# Side-chain replacements in an antibody Fv modelled against acylphosphatase

The target was acylphosphatase from Saprospirales.

Target sequence: MRQVKLRITGKVQGVFFRASTLEKAQQLHIKGWVKNEPDGSVSAVGQGPDSSLQNWIDWCREGPSEARVESVEVEEQPISALQQFEIIR

Starting Fv, with heavy and light chains each numbered sequentially: VH: QVQLQESGPGLVKPSQTLSLSCTVSGGSVTADNVYWSWIRQYPGKGLEWIGYISQSGRTYYNPSLKSRITISQHTSENQFSLKLNSVTVADTAVYYCARLQPDRNNENGFEIWGQGTMVTVSS VL: QSVLTQPPSASGSPGQSVTISCTGTSSNIGFLDLVSWYQHHPGKAPKLIISEVDNRPSGVPDRFSGSKSGNTASLTVSGLQAEDEAEYYCSSLAGVYTPVFGGGTKLTVL

Backbone model:
Amino acid sequence: MRQVKLRITGKVQGVFFRASTLEKAQQLHIKGWVKNEPDGSVSAVGQGPDSSLQNWIDWCREGPSEARVESVEVEEQPISALQQFEIIR
Amino acid sequence: QVQLQESGPGLVKPSQTLSLSCTVSGGSVTADNVYWSWIRQYPGKGLEWIGYISQSGRTYYNPSLKSRITISQHTSENQFSLKLNSVTVADTAVYYCARLQPDRNNENGFEIWGQGTMVTVSS
Amino acid sequence: QSVLTQPPSASGSPGQSVTISCTGTSSNIGFLDLVSWYQHHPGKAPKLIISEVDNRPSGVPDRFSGSKSGNTASLTVSGLQAEDEAEYYCSSLAGVYTPVFGGGTKLTVL
Repeated sequence: MRQVKLRITGKVQGVFFRASTLEKAQQLHIKGWVKNEPDGSVSAVGQGPDSSLQNWIDWCREGPSEARVESVEVEEQPISALQQFEIIR
Repeated sequence: QVQLQESGPGLVKPSQTLSLSCTVSGGSVTADNVYWSWIRQYPGKGLEWIGYISQSGRTYYNPSLKSRITISQHTSENQFSLKLNSVTVADTAVYYCARLQPDRNNENGFEIWGQGTMVTVSS
Repeated sequence: QSVLTQPPSASGSPGQSVTISCTGTSSNIGFLDLVSWYQHHPGKAPKLIISEVDNRPSGVPDRFSGSKSGNTASLTVSGLQAEDEAEYYCSSLAGVYTPVFGGGTKLTVL
């Protein structure tokens, strides 16, 4: 069980990134959240088993079809109490 | 201020192809981060999303209509279009073009609509 | 056969509040907080009045408000005025790229 925080940059807002990330997280049983940041980036937190979490991170490097992901910065975090995957506004 | 206007025939015979255009004014059909959409309203009933095309040219269609739909951009005319093949009386509706421009507070709301054009499918 | 269920009509007197419901499933309204509401006066273009459950686009009066609980979204029109007489449609997503709509509610101001 791992937890990571992602900073996702590129053409990543206005492309259904948040909704797509939530859908993928539910498919992989990842808990956490995703948020559009004021600087145009997307931030996210994911928590789950190592293999599922890595699959979710790899998906975020590609994003939905209209996205152009330029970078994904990954920061390991301590495990926290997360109940579900949420979109934060 | 961006405005949208539908154009096309008001009457189409069964089995023919319905063709509509939407003219974009006060903005460009190639604008970034937009989805150009077709939505219809049945007489006395609700709305149905037909599909949209992104600036990159990718199309997204309502699965129930997908086999009959073509949505295209026409950059030189600043328009986008709908073709709906093999129409029946069930395709009689008011057809709207609409714009979705997602942002922080609006990922999926169509914020600009045309006035609509009535299309009747009848012999 | 709208994917989202709305009452066909609603009414209120000037100055009162009216709430219009929009019921879906865990696959659309219950899945995402991406609910929109449109106001449609006959002969005019539909107007987006609420996005993402409770956000009012610029120019929309603050007497329009939205909320969601479970699989049901609600539009509340407070301080009802004559010009609020219109059809109101809710919308959500059934899948990331697939907008779905309610059947519409005709709001009458008495």

Every binding outcome below was derived from a predicted structure, and nothing was measured.

## 1. Heavy S54A/light Y97Q

Heavy S54A/light Y97Q was predicted to be neutral, leaving the starting Fv as the current lead. Heavy Ala54 still touched target Glu66 but lacked serine's hydrogen bond, and light Gln97 lost tyrosine's contact with target Phe16. Light Leu93 reached Phe16 instead, possibly compensating.

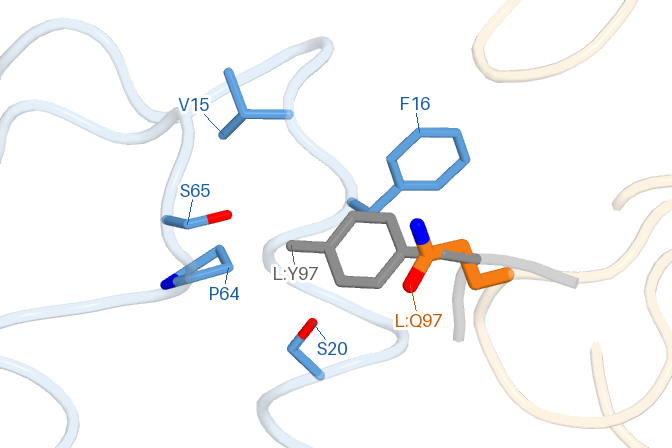
Light Y97Q near target Phe16 and Ser65, with the old side chain gray, the new one orange and target residues blue. These views use one predicted model apiece and draw its polar contacts as dashes; the discussion ignores those that don't recur across predictions.

## 2. Heavy Y52V

Heavy Y52V underperformed in silico and was dropped. This CDR-H2 tyrosine had rested against target Phe16, which the shorter valine apparently could not reach.

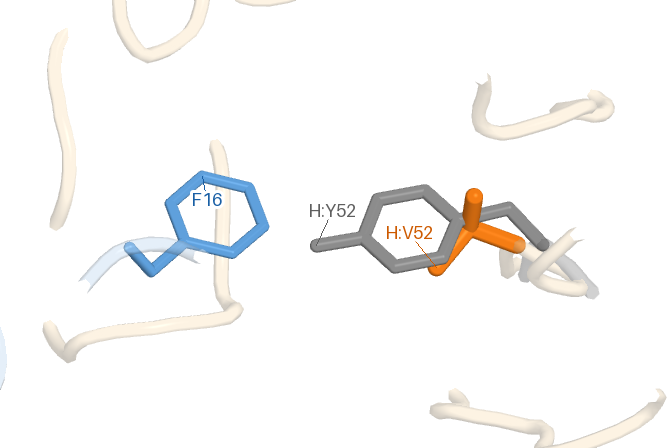
Heavy Y52V beside target Phe16.

## 3. Heavy S54K/light V96H

Predicted affinity was far lower with heavy S54K/light V96H. Heavy Ser54 had hydrogen-bonded to target Glu66, while light Val96 lay against target Phe16, Ala19, Ser20 and Glu23. Either larger residue may have crowded its site, but the complex could not be modelled reliably, so the cause remained uncertain.

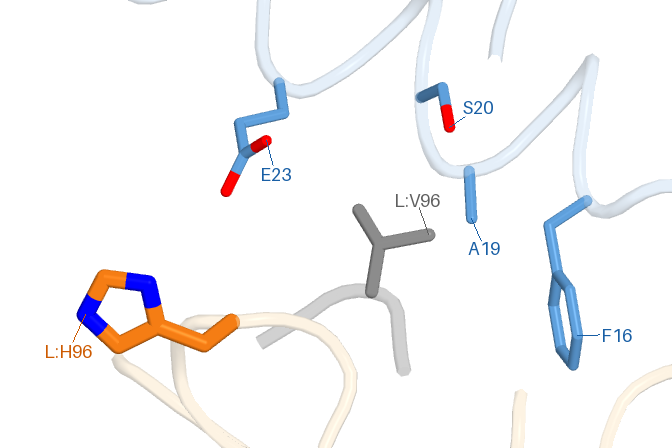
Light V96H, overlaid on the earlier pose, with target Phe16, Ala19, Ser20 and Glu23.

## 4. Light D54E/Y97F

Light D54E/Y97F left predicted binding essentially unchanged and was not kept. Light Glu54 retained aspartate's charge but lost its salt bridge to target Arg89. Light Phe97 preserved the contact with target Phe16, suggesting that the tyrosine hydroxyl was dispensable at this stage.

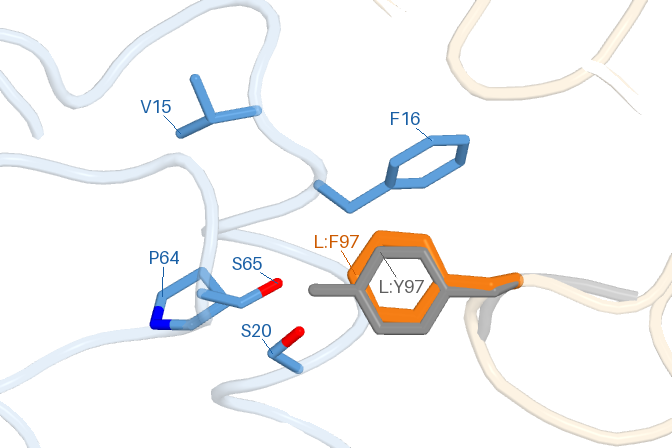
Light Y97F with target Val15, Phe16 and Ser65.

## 5. Light L93F/P99T

Light L93F/P99T outperformed the starting Fv in silico and became the current lead. In CDR-L3, Phe93 met target Phe16, whereas leucine had made no stable contact. Neither residue at light position 99 engaged the target. Added aromatic packing was a plausible explanation, although the replacements were not separated.

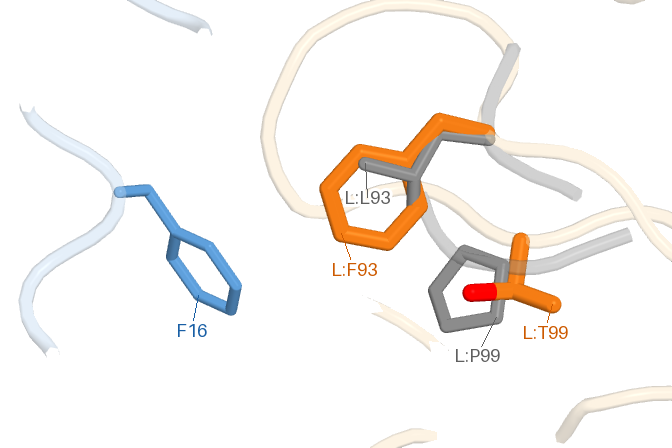
Light L93F/P99T with target Phe16.

## 6. Light Y97G

Light Y97G was predicted to be deleterious. Glycine gave up both packing against target Phe16 and a hydrogen bond to target Ser65. Light Phe93 and Val96 also lost Phe16, so the side chain at position 97 may have supported its neighbours.

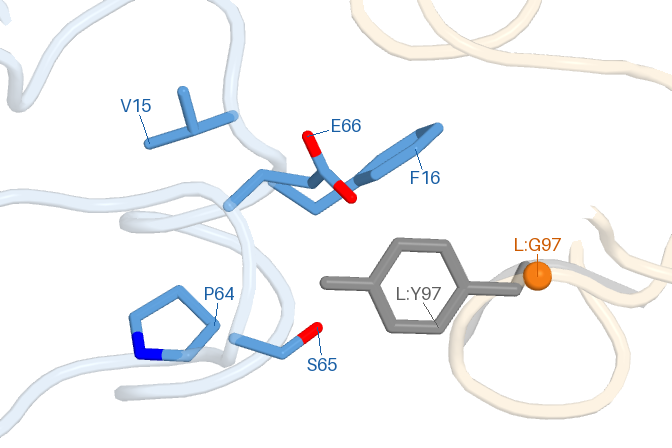
Light Y97G near target Phe16, Ser65 and Glu66.

## 7. Light F31S/G95K

By the model, light F31S/G95K was about as likely to bind as the current lead, which stayed. Light Ser31 traded packing along target helix residues Leu22, Glu23 and Gln26 for a hydrogen bond to Gln26. Light Gly95 had grazed Glu23, but lysine formed no lasting contact despite its complementary charge.

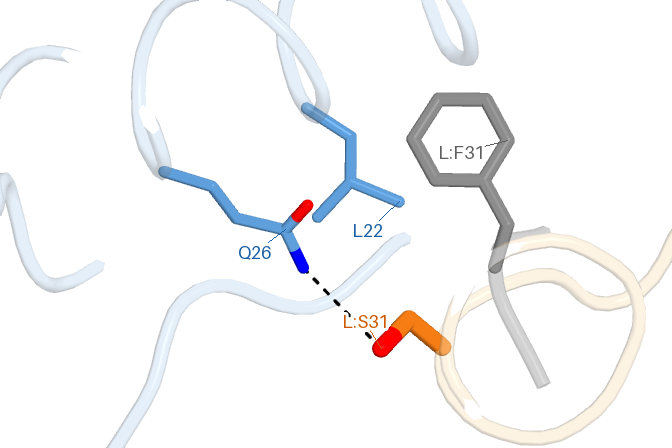
Light F31S near target Leu22 and Gln26, with the old binder overlaid on the new pose.

## 8. Heavy Y35N/E107N

Heavy Y35N/E107N was expected to hurt binding. Heavy Tyr35 had leaned on target Phe16 and Glu66, whereas asparagine only brushed Phe16. Heavy Asn107 lost glutamate's Phe16 contact and its salt bridge to target Arg18. A new bridge from heavy Asp103 to Arg18 apparently did not offset these losses.

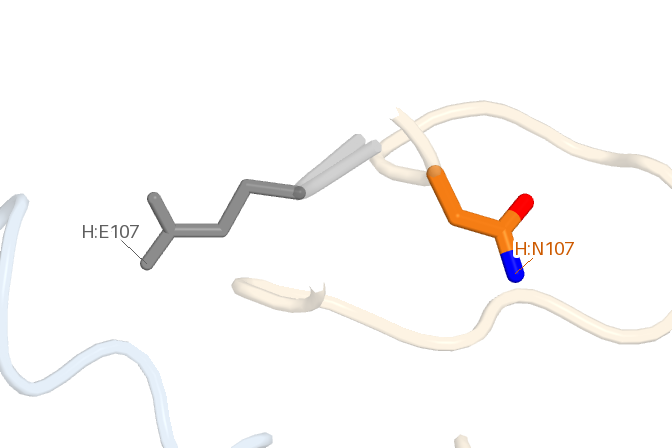
Heavy E107N, with the old binder overlaid on the new pose and no target residue near enough to draw.

## 9. Heavy S56A

Heavy S56A was neutral in silico and was not carried forward. Removing the hydroxyl eliminated a hydrogen bond to target Glu66, perhaps tolerably because other CDR-H2 residues also engaged that carboxylate.

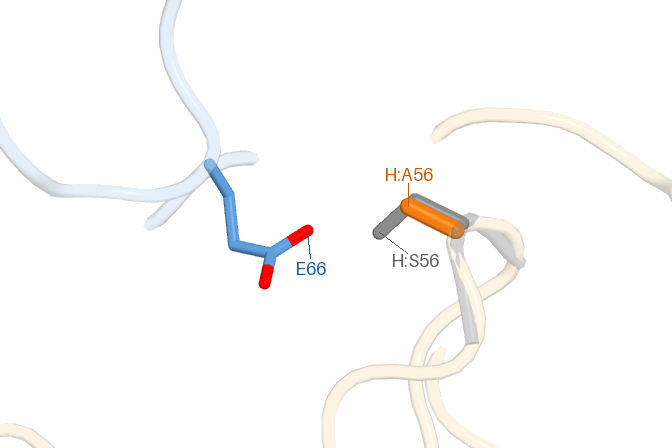
Heavy S56A beside target Glu66.

## 10. Light F31G/D33N

Predicted affinity was higher with light F31G/D33N, and both replacements joined the current lead. In CDR-L1, Gly31 surrendered most of the helix packing, while Asn33, unlike aspartate, lightly touched target Glu86 and Ile87. Contacts appeared between light Leu34 and Ile87, heavy Asn105 and target Arg89, and heavy Glu107 and the target Ala19 backbone. Removing a bulky ring, a negative charge near Glu86, or both may have let the loops settle differently.

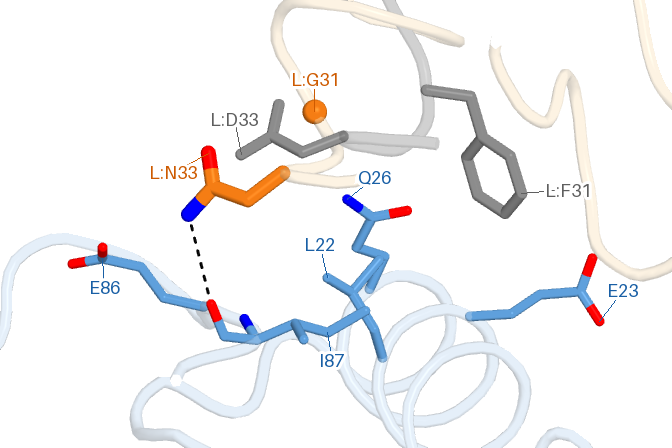
Light F31G/D33N with target Leu22, Gln26, Glu86 and Ile87.

## 11. Heavy R58K

Heavy R58K was expected neither to help nor to hurt, and arginine was retained. Lysine kept the positive charge and a hydrogen bond to target Ser65 but lost the salt bridge to target Glu66, suggesting that this bridge was not essential.

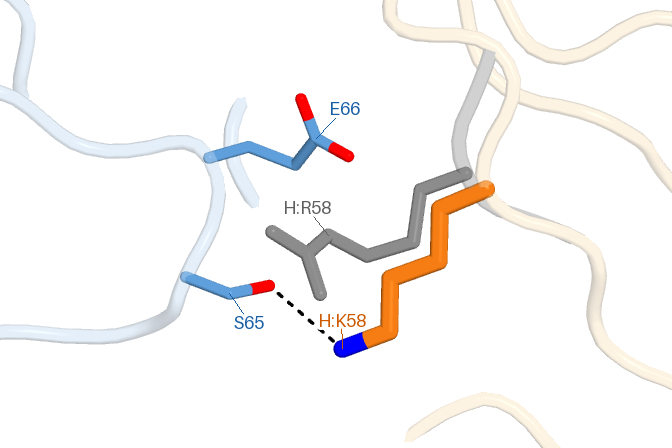
Heavy R58K beside target Ser65 and Glu66.

## 12. Heavy D103L

Heavy D103L made the design less likely to bind, by the model. This CDR-H3 aspartate had only skimmed target Arg18 and Asn36, and leucine made no stable contact. Such marginal contacts explained little, although an acid may suit these polar surroundings better.

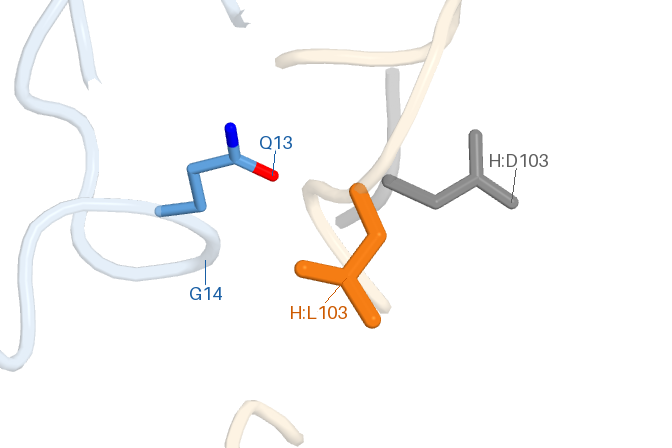
Heavy D103L near target Gln13 and Gly14.

## 13. Heavy P102G

Heavy P102G was predicted to be beneficial and entered the current lead. Proline had rested against target Gly14 and Phe16, whereas glycine formed main-chain hydrogen bonds with target Val15 and Phe16. Heavy Asp103 now engaged target Phe16, Arg18 and Asn36, although heavy Tyr52 and Glu107 left Phe16 and heavy Asn105 left target Arg89. Glycine's flexibility and free backbone NH probably allowed CDR-H3 to pair with the target loop.

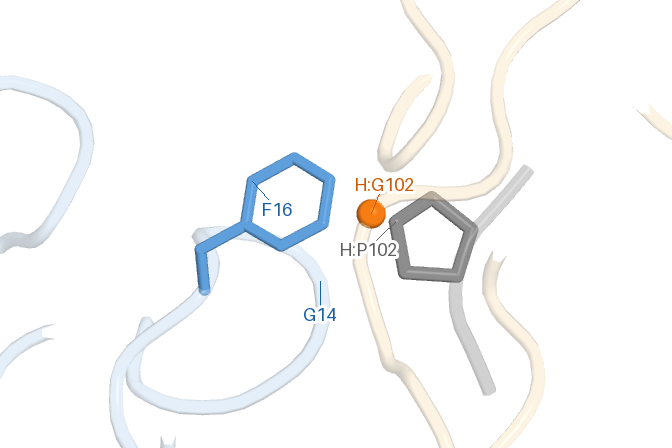
Heavy P102G with target Gly14 and Phe16.

## 14. Heavy S54R

Heavy S54R greatly underperformed the current lead in silico. Arginine exchanged serine's hydrogen bond to target Glu66 for a salt bridge, but brought positive charge close to target Lys11. Heavy Tyr35 and Ser56 lost their Glu66 contacts, and Tyr35 also lost its hydrogen bond to the target Gly14 backbone. Repulsion and crowding probably outweighed the new bridge, consistent with the lysine in design 3.

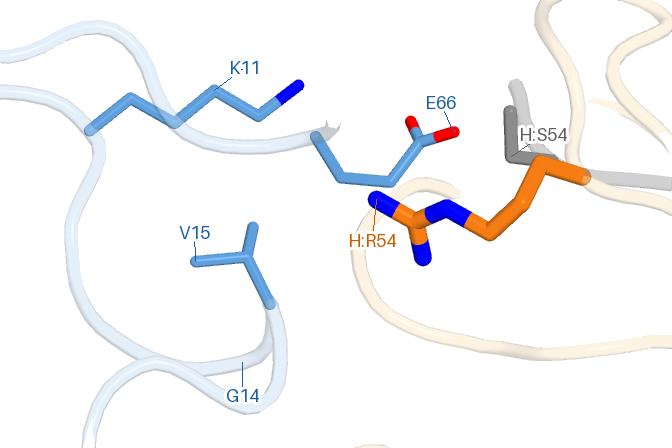
Heavy S54R near target Lys11, Gly14 and Glu66.

## 15. Light F93N/Y97E

Light F93N/Y97E was predicted to be strongly deleterious. Light Asn93 retained little contact with target Phe16. Light Tyr97 had covered target Val15, Phe16, Pro64 and Glu66 and hydrogen-bonded to the target backbone, whereas glutamate merely grazed target Ser65. Polar side chains seemed poor substitutes for the rings on this largely nonpolar patch.

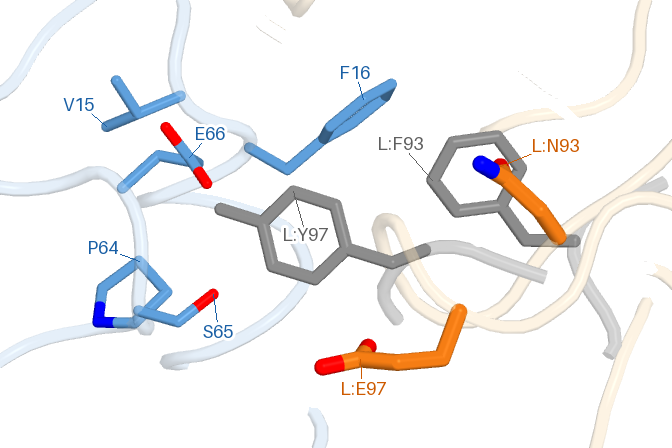
Light F93N/Y97E with target Val15, Phe16, Pro64, Ser65 and Glu66.

## 16. Heavy R58D/light G31S

With heavy R58D/light G31S, predicted affinity was much lower. Heavy Asp58 placed a negative charge beside target Glu66, where arginine had formed a salt bridge, and heavy Asp32 lost its bridge to target Lys11. The backbone hydrogen bond of light residue 31 moved from target Gln26 to Ile87. Repulsion was the likelier cause, since serine had been tolerated in design 7, but neither replacement was tested alone.

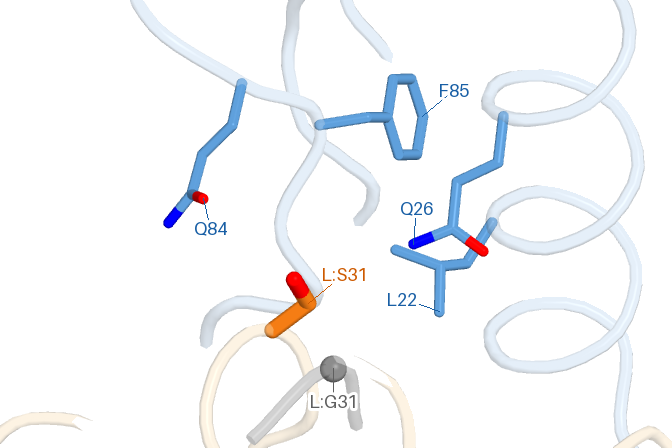
Light G31S near target Leu22, Gln26, Gln84 and Phe85, with the old binder overlaid on the new pose.

## 17. Heavy N106S/light F93L

Heavy N106S/light F93L was expected to hurt binding and was not adopted. Heavy Ser106 lost asparagine's hydrogen bonds to target Arg18 and Asn36 and its contact with target Arg89. Light Leu93 still touched target Phe16, but heavy Leu100 no longer did, and heavy Gly102 lost its main-chain pairing. New CDR-L1 contacts with target Ile87 apparently could not compensate for a loosened CDR-H3.

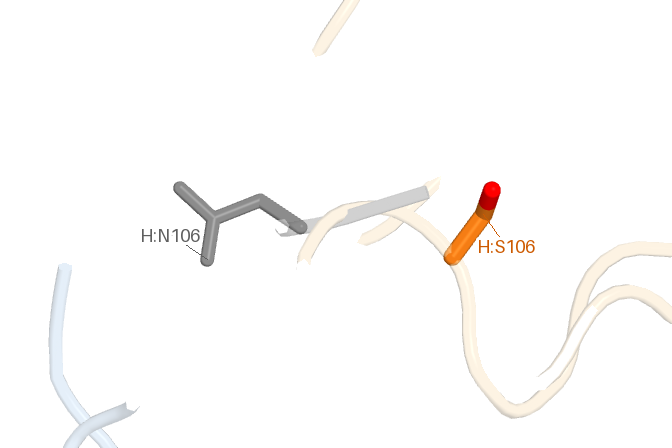
Heavy N106S, with the old binder overlaid on the new pose and no target residue within drawing range.

## Final design and interface preferences

Design 13 was the best overall. It carried heavy P102G and light F31G/D33N/L93F/P99T, and far outperformed the starting Fv in silico, with a confidently predicted interface.

Final sequence: VH: QVQLQESGPGLVKPSQTLSLSCTVSGGSVTADNVYWSWIRQYPGKGLEWIGYISQSGRTYYNPSLKSRITISQHTSENQFSLKLNSVTVADTAVYYCARLQGDRNNENGFEIWGQGTMVTVSS VL: QSVLTQPPSASGSPGQSVTISCTGTSSNIGGLNLVSWYQHHPGKAPKLIISEVDNRPSGVPDRFSGSKSGNTASLTVSGLQAEDEAEYYCSSFAGVYTTVFGGGTKLTVL

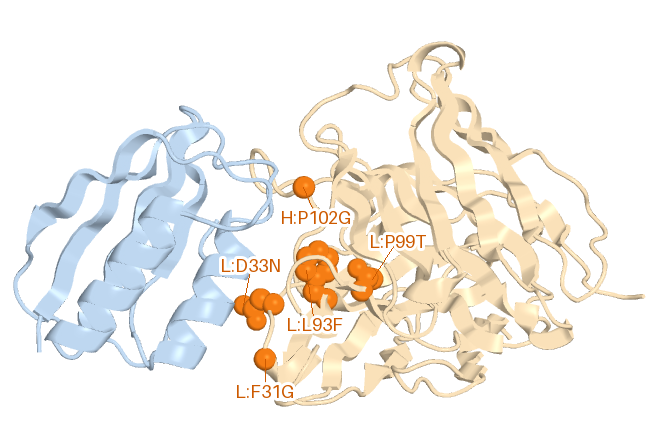
The final complex, with the target pale blue, the binder pale orange and side chains differing from the start as orange spheres.

The predictions favored aromatic residues around target Phe16, at heavy 35 and light 93 and 97. In CDR-H3, they favored Gly102 for backbone pairing, with polar Asp103 and Asn106 facing target Arg18 and Asn36. Near target Glu66, they preferred a small residue at heavy 54 and a basic one at heavy 58, while tolerating the loss of individual hydrogen bonds. Light Gly31 and Asn33 were favored as a pair. Acidic heavy Asp32 and light Glu52 matched basic target residues, but were never varied.

The predictions disfavored stripping rings from around Phe16, placing a long basic side chain near target Lys11, or setting an acid beside Glu66, although several of these inferences rested on paired replacements.